# A nanobody's loops against a Parabacteroides DUF4248 protein

The target was a DUF4248 domain-containing protein from Parabacteroides, possibly a single domain of it: MKPTTYSMKELSAMYFPHSSIRSAGVQLKRWFVYNKPLMQALTDAGYYNGQKILTPKQVTLVFDYLGEP

The starting binder was a 124-residue nanobody (VHH): DVQLVESGGGLVHPGGSLRLSCAASGRTFSLIVMGWFRQAPGKDREFVAAINLITGRIYYADSVQGRFTISRDNDKNSVYLQMNSLKPEDTAVYYCAAALTSRGVHLVEAYEYWGRGTQVTVSS

A model of the two together, with the target as the first chain:
């Protein structure tokens, strides 16, 4: 399987398809903040606050921790 | 931290039903998966069922598929296991468990938090 990129907006919509774009984004960011092991893994992979498009490695980490949407 | 408290165990006849509950308290908003394991005397803990609290995906062991149903209550941070058509081989201590990752949901090693267990006995 080839790794792929997703924007934060795309990921938010995939996890919270029944929420507004703004609400979905807030919810996804909340999960990043509250799941310290996930946030540490993302940071080790180069994630920074305000990043809009995640690298394939970062997307894989999100899917590993939260589950594929 | 996180505490898990199980309830609902007991003694039932074969073919009967029980409903287990697990209440999570503490810093529960970081939890990704909650699930159930069981341990019969002299055996290792084995996976029963789990639910991903983010996506809603549900997982069952083959031995309980179609007889057990896992569910959750979003308002109370609680997970339930409805056990129908119970058999003597379902006799075990049932443990609630919680994980910070969705990886390896069937593996004991994936779960960081554990309850004390509740006894389920299926006997004539």
């Amino acid at each position: 399987m080839k790794p792929t990129t997703y924007s934060m907006k795309e990921l938010s919509a995939m996890y919270f398809p029944h929420s507004s774009i703004r609400s979905a984004g807030v919810q996804l960011k909340r999960w990043f903040v509250y799941n310290k092991p996930l946030m540490q893994a993302l940071t080790d992979a180069g994630y920074y606050n305000g990043q809009k498009i995640l690298t394939p490695k970062q997307v894989t980490l999100v899917f590993d921790y939260l589950g594929e949407p | 931290d996180v505490q898990l408290v199980e309830s609902g165990g007991g003694l039932v006849h074969p073919g009967g039903s029980l409903r287990l509950s697990c209440a999570a308290s503490g810093r529960t908003f970081s939890l990704i998966v909650m699930g159930w394991f069981r341990q019969a005397p002299g055996k290792d803990r084995e996976f029963v069922a789990a639910i991903n609290l983010i996506t809603g995906r549900i997982y069952y062991a083959d031995s309980v598929q179609g007889r057990f149903t896992i569910s959750r209550d979003n308002d109370k941070n609680s997970v339930y296991l409805q056990m129908n058509s119970l058999k003597p081989e379902d006799t075990a201590v049932y443990y609630c468990a919680a994980a910070l990752t969705s990886r390896g949901v069937h593996l004991v090693e994936a779960y960081e938090y554990w309850g004390r267990g509740t006894q389920v006995t299926v006997s004539s």

The site on the target combined helical residues (Tyr15, Trp31, Tyr34, Pro37 and Phe63 through Leu66) with loop residues (Phe16, Asn35 and the terminal Gly67 through Pro69). All structures and binding outcomes here are computational predictions, and none was measured.

Numbering runs sequentially along each chain and does not follow an antibody scheme. Every substitution lay in one of the nanobody's three binding loops, CDR1 to CDR3. Each variant was built on, and compared with, the best design so far, called the current lead. The first lead was the starting design, which could not be placed reliably on the target.

## Hydrophobic side chains across the three loops

Ile32Phe/Thr101Trp was predicted to be deleterious. It put large aromatic rings into CDR1 and CDR3, but like its parent it had no dependable binding geometry, so contacts could not explain the decline.

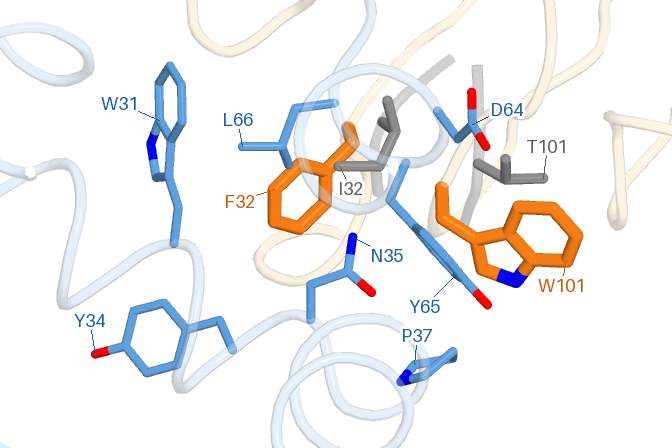
Ile32Phe/Thr101Trp, with old side chains in gray, new ones in orange, and target residues including Trp31, Tyr34 and Tyr65 in blue. These views use one predicted model apiece and draw its polar contacts as dashes; the text counts only contacts that most of the models share.

Phe29Leu/Thr55Ile was predicted to bind better and became the current lead. A well-defined complex emerged, with Leu29 of CDR1 against target Tyr34 and Ile55 of CDR2 against target Tyr15, Gly67, Glu68 and Pro69. Isoleucine keeps threonine's branched shape while replacing its hydroxyl with hydrocarbon, which plausibly suited the tyrosine and proline rings. Either substitution could have driven the gain.

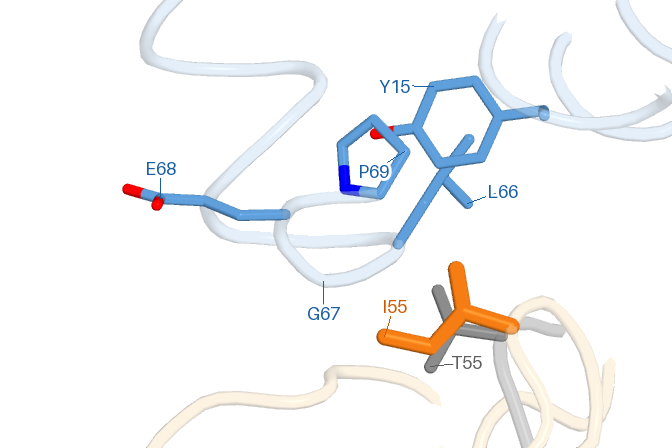
Thr55Ile beside target Tyr15 and Leu66 through Pro69.

Ser30Pro/Ser102Leu was predicted to be strongly harmful. In the lead, Ser30 of CDR1 only grazed target Tyr34 and Asn35, whereas Ser102 of CDR3 hydrogen-bonded to the backbone of target Asp64, Tyr65 and Gly67. The variant had no reliable placement. Leucine's branched bulk or proline's constraint on the backbone may have been responsible.

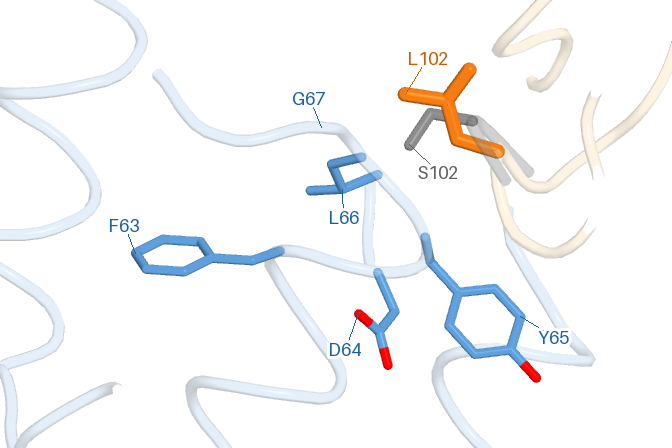
Ser102Leu beside target Phe63 through Gly67.

Worse binding was predicted for Ile32Ala/Ile55Leu. The lead's Ile32 had rested on target Leu66, and its Ile55 on target Tyr15 and the terminal loop. Shortening one side chain and moving the other's branch point may have loosened the packing, and the geometry became uncertain.

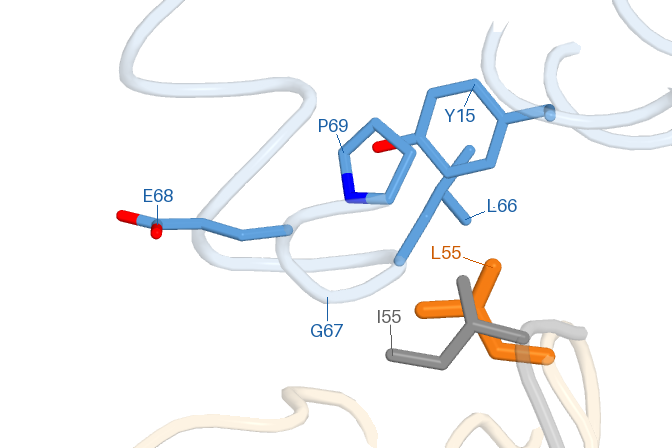
Ile55Leu near target Tyr15 and Leu66 through Pro69.

Leu29Ser/Ile54Leu was predicted to be neutral and was not kept. Ser29 still touched target Tyr34. In CDR2, Ile54 had contacted target Tyr15 and Trp31, and leucine additionally reached Phe16 and Leu66. This wider hydrophobic contact brought no net gain, perhaps because the smaller serine offset it.

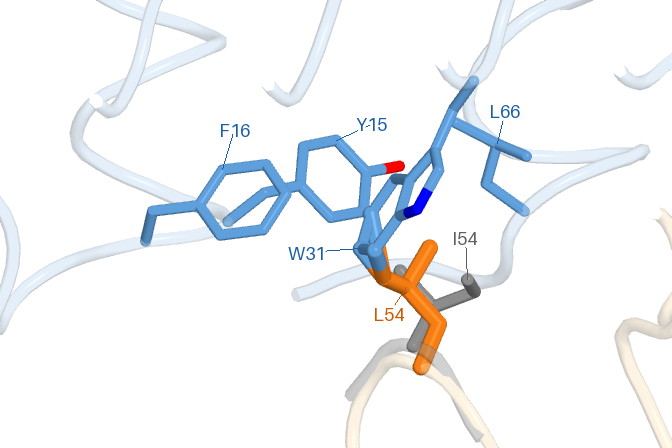
Ile54Leu among target Tyr15, Phe16, Trp31 and Leu66.

## The target's exposed backbone and its neighbors

Asn52Asp/Leu100Arg was predicted to bind far worse. Asn52 of CDR2 had hydrogen-bonded to the backbone of target Leu66, and the backbone of Leu100 in CDR3 to target Asn35. No convincing complex remained. Aspartate lacks asparagine's side-chain hydrogen-bond donor, and both substitutions introduced charges that may have been costly to bury.

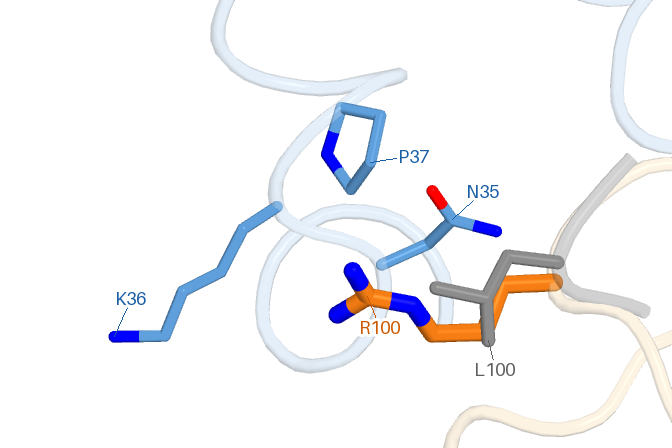
Leu100Arg, laid onto the earlier design's pose, near target Asn35, Lys36 and Pro37.

Thr101Ser/Ser102Ala was predicted to be harmless, leaving the lead unchanged. Ser101 packed against target Tyr65 as threonine had. Ala102 gave up the hydroxyl but made backbone-to-backbone bonds with target Asp64 and Tyr65 and touched Leu66, suggesting that main-chain pairing could hold this part of CDR3.

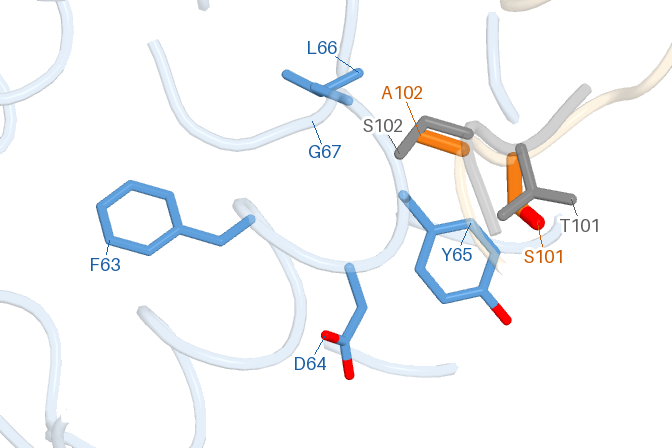
Thr101Ser/Ser102Ala along target Phe63 through Gly67.

The prediction for Asn52Phe/Ile54Trp was strongly deleterious. Phenylalanine could not reproduce Asn52's hydrogen bond to target Leu66, and tryptophan may have crowded target Tyr15 and Trp31, where isoleucine had fitted. The nanobody could no longer be positioned with confidence.

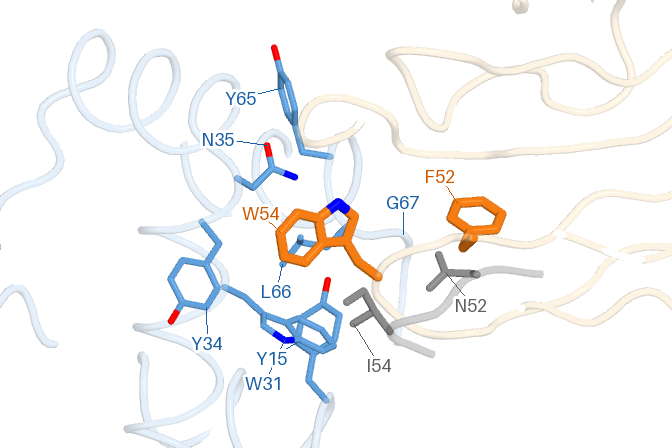
Asn52Phe/Ile54Trp with target residues including Tyr15, Trp31 and Leu66.

Leu100Met/Ser102His was predicted to bind about as well as the lead, which stayed. Met100 kept the backbone bond to target Asn35 and added packing on Pro37. His102 lost serine's side-chain bonds but still paired with target Tyr65 and leaned on Gly67, while binder Arg103 gained a backbone bond with target Asp64. These exchanges apparently balanced.

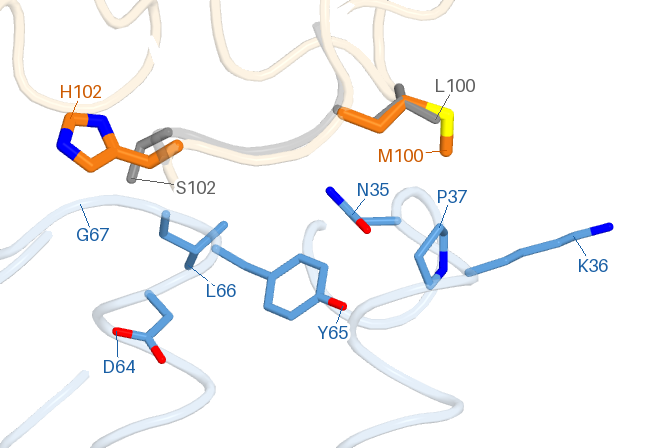
Leu100Met/Ser102His near target Asn35 through Pro37 and Asp64 through Gly67.

Ile54Pro/Leu100Arg was predicted to be very harmful. No clear binding mode replaced the one in which Ile54 met target Tyr15 and Trp31 and Leu100 bonded to target Asn35. Proline may have distorted CDR2. Arg100 had now appeared in two large declines, making it suspect, although it was never tested alone.

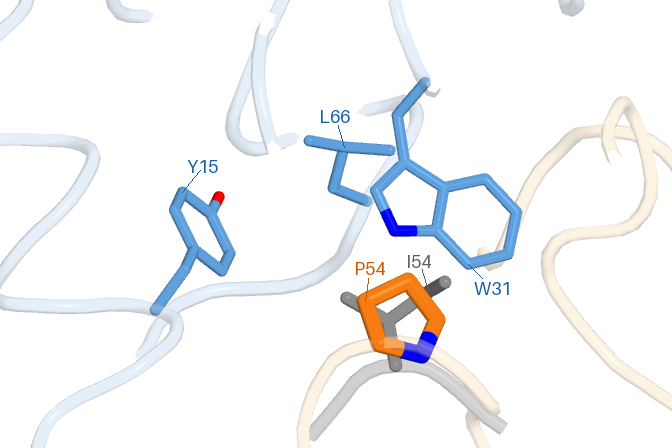
Ile54Pro beside target Tyr15, Trp31 and Leu66.

## Around target Trp31, Tyr34 and Leu66

Much worse binding was predicted for Leu29Asp/Ile32Leu. The lead's Leu29 and Ile32 had packed on target Tyr34 and Leu66 respectively, and the variant had no settled orientation. A carboxylate beside the aromatic ring, or altered branching beside the target leucine, could have spoiled the fit.

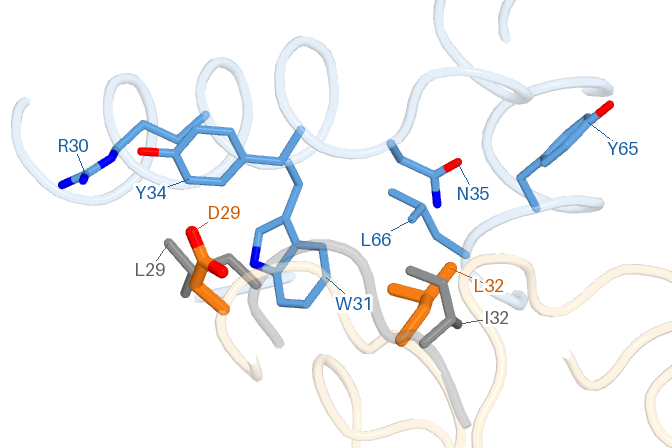
Leu29Asp/Ile32Leu with target residues including Trp31, Tyr34 and Leu66.

Asn52Phe/Thr101His was predicted to be highly deleterious. It removed the amide that bonded to target Leu66 and enlarged the residue lying against target Tyr65, leaving no trustworthy complex. Every replacement of binder Asn52 had accompanied a large decline, which suggested that its bond mattered, though each came with a second substitution.

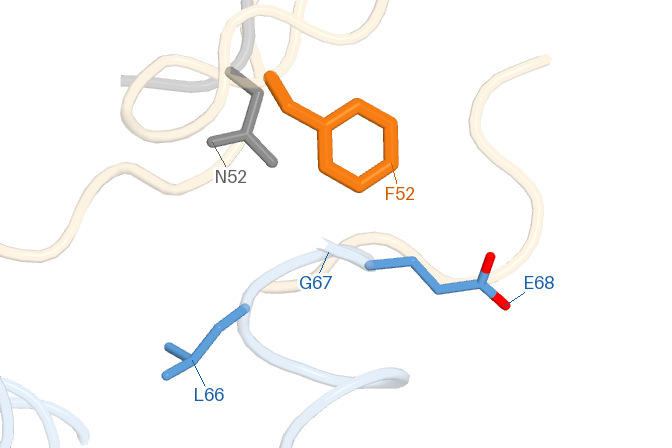
Asn52Phe beside target Leu66, Gly67 and Glu68.

Ile32Pro/Ile54Leu was predicted to be strongly beneficial, and both substitutions entered the current lead. Pro32 packed on target Trp31, whereas isoleucine had touched Leu66. Leu54 again extended its position's reach from target Tyr15 and Trp31 to include Phe16 and Leu66. Nearby, binder Ser30 gained packing on target Trp31 and Tyr34 and a backbone bond with Tyr34, while binder Leu29 largely withdrew from that tyrosine.

Leu54 had made the same contacts in the neutral Leu29Ser/Ile54Leu variant, so those contacts did not guarantee a gain. Proline may have shaped CDR1 in a way that complemented them, but its contribution was not isolated.

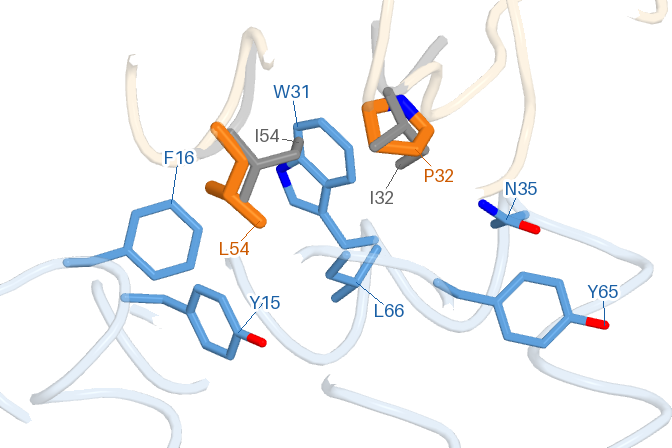
Ile32Pro/Ile54Leu with target residues including Tyr15, Phe16, Trp31 and Leu66.

## The flanks at target Tyr34 and Asp64

Leu29His/Arg103Phe was predicted to bind far worse than this new lead. His29 made fuller contact with target Tyr34, but binder Ser30 lost its backbone bond to that residue. Phe103 exchanged arginine's packing and salt bridge with target Asp64 for a backbone bond. A nonpolar ring probably made a poor neighbor for the acid, although the CDR1 change may also have contributed.

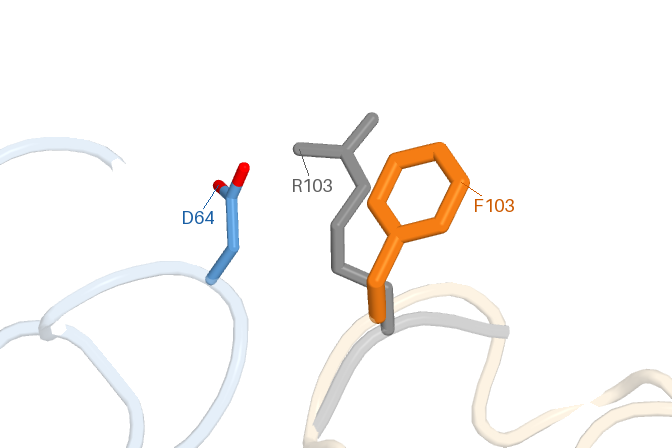
Arg103Phe beside target Asp64.

Thr28Gln/Leu29Phe was predicted to be harmful. Thr28 of CDR1 had packed on target Tyr34, but glutamine found no steady partner, and Phe29 only brushed the tyrosine, as leucine had. Binder Ser30 again lost its bond to target Tyr34. These losses seemingly outweighed a new contact between binder Ile55 and target Glu68.

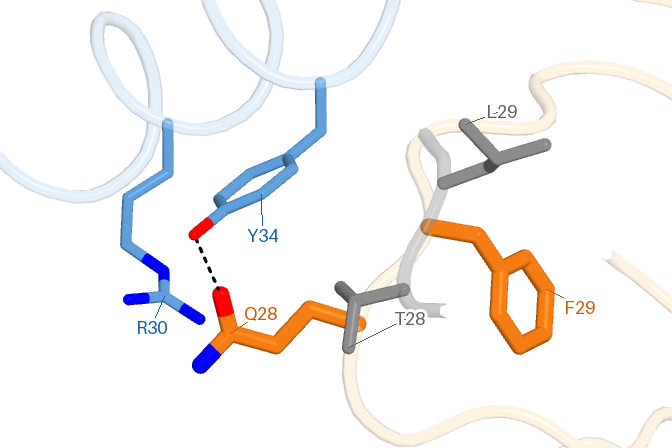
Thr28Gln/Leu29Phe near target Arg30 and Tyr34.

Ser30Gly/Arg103Lys was predicted to be helpful and became the current lead. Gly30 kept the backbone bond to target Asn35 but shed serine's other contacts, including the Tyr34 bond, while binder Leu29 returned to that ring. Lys103 packed on target Asp64 and made a backbone bond in place of the salt bridge. The contacts did not readily explain the gain, though glycine's flexibility may have relaxed CDR1. Evidently neither the Tyr34 bond nor the salt bridge was indispensable.

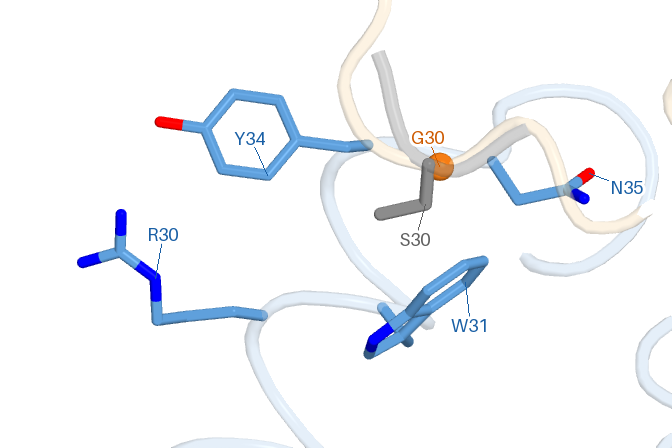
Ser30Gly near target Arg30, Trp31, Tyr34 and Asn35.

## CDR3 and the adjoining loops

A neutral result was predicted for Thr101Ser/Lys103Ser, so it was not carried forward. Ser101 preserved threonine's bond to target Asp64 and its packing on Tyr65. Ser103 kept the main-chain pairing with target Asp64 and traded lysine's packing for another hydrogen bond, while binder Ser102 lost its bond to target Phe63. Positive charge at binder position 103 thus appeared unnecessary.

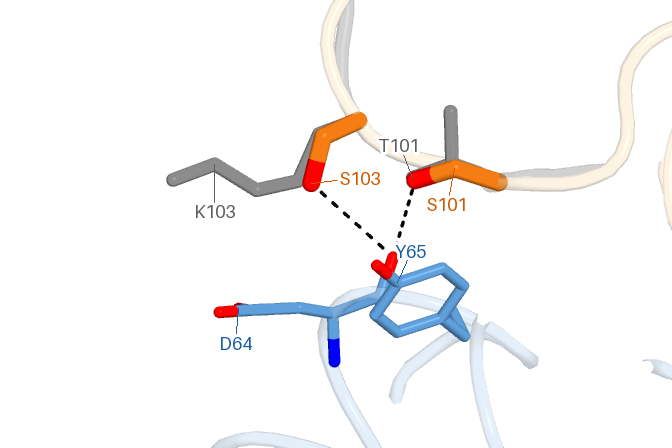
Thr101Ser/Lys103Ser beside target Asp64 and Tyr65.

Leu54Tyr/Ser102Ala was predicted to be severely deleterious. Tyr54 retained contact with target Trp31 and Leu66 but lost Tyr15 and Phe16. Ala102 kept its backbone pairing and touched target Leu66, but lacked serine's bonds to Phe63, Asp64 and Gly67. In CDR1, Gly30 and Pro32 lost their contacts with target Asn35 and Trp31. Because Ala102 had been tolerated earlier, the bulky tyrosine was the likelier cause, although the lead had since changed.

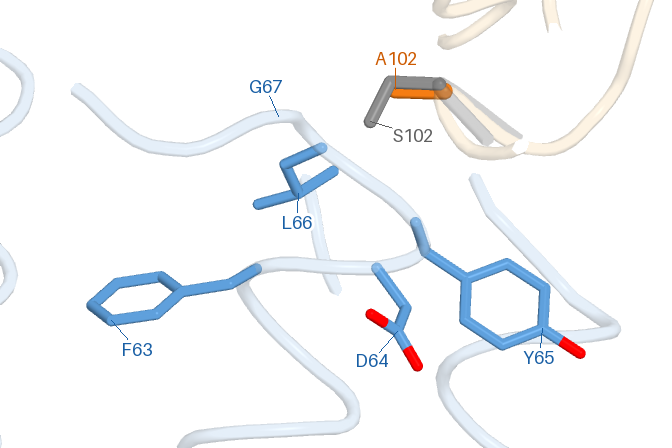
Ser102Ala along target Phe63 through Gly67.

Gly30Thr/Leu100Met was predicted to bind worse. Thr30 packed on target Arg30, Trp31 and Tyr34 but forfeited glycine's backbone bond to Asn35. Met100 kept leucine's contacts with target Asn35 and Pro37 and added packing on Asn35. Since methionine had featured in a neutral variant, the branched threonine may have cost more in loop geometry than it gained in packing.

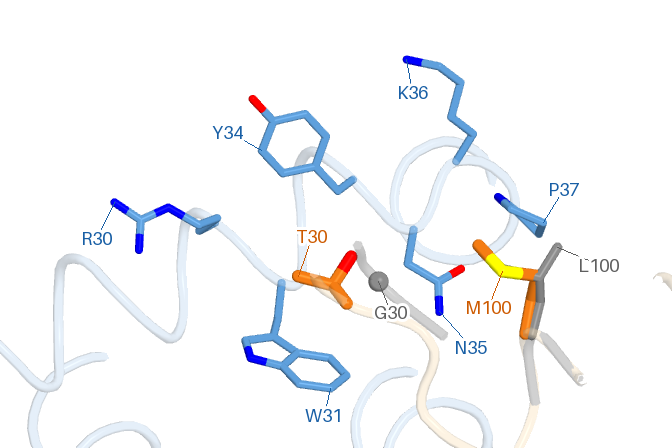
Gly30Thr/Leu100Met with target residues including Trp31, Tyr34, Asn35 and Pro37.

## The whole interface

The best design carried Phe29Leu/Ser30Gly/Ile32Pro/Ile54Leu/Thr55Ile/Arg103Lys. It had a confidently modelled interface and was predicted to bind far better than the start.

Its sequence was: DVQLVESGGGLVHPGGSLRLSCAASGRTLGLPVMGWFRQAPGKDREFVAAINLLIGRIYYADSVQGRFTISRDNDKNSVYLQMNSLKPEDTAVYYCAAALTSKGVHLVEAYEYWGRGTQVTVSS

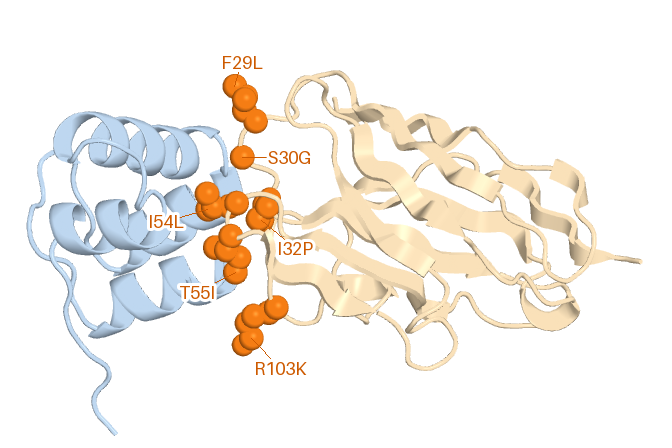
The final complex, with the target in pale blue, the binder in pale orange, and side chains that differ from the start as orange spheres.

The predictions favored medium-sized aliphatic side chains in CDR2, with Leu54 against target Tyr15, Phe16, Trp31 and Leu66, and Ile55 against target Tyr15, Gly67 and Pro69. Beside them, Asn52 supplied a neutral amide for the backbone of target Leu66. In CDR1 they favored Leu29 on target Tyr34, a flexible Gly30 bonded to target Asn35, and a compact Pro32 on target Trp31.

CDR3 relied largely on hydrogen bonds involving backbone, with Leu100 meeting target Asn35 and residues 101 to 103 following target Phe63 through Gly67. In the combinations tried, the binder tolerated leucine or methionine at 100, threonine or serine at 101, serine, alanine or histidine at 102, and a polar residue at 103.

With the caution that substitutions always came in pairs, the predictions disfavored replacing binder Asn52, placing aspartate at 29 or arginine at 100, putting proline at 30 or 54, and introducing aromatic rings at 54, 101 or 103. Overall they favored well-fitted hydrophobic packing alongside backbone hydrogen bonding, and extra contacts alone were an unreliable guide to improvement.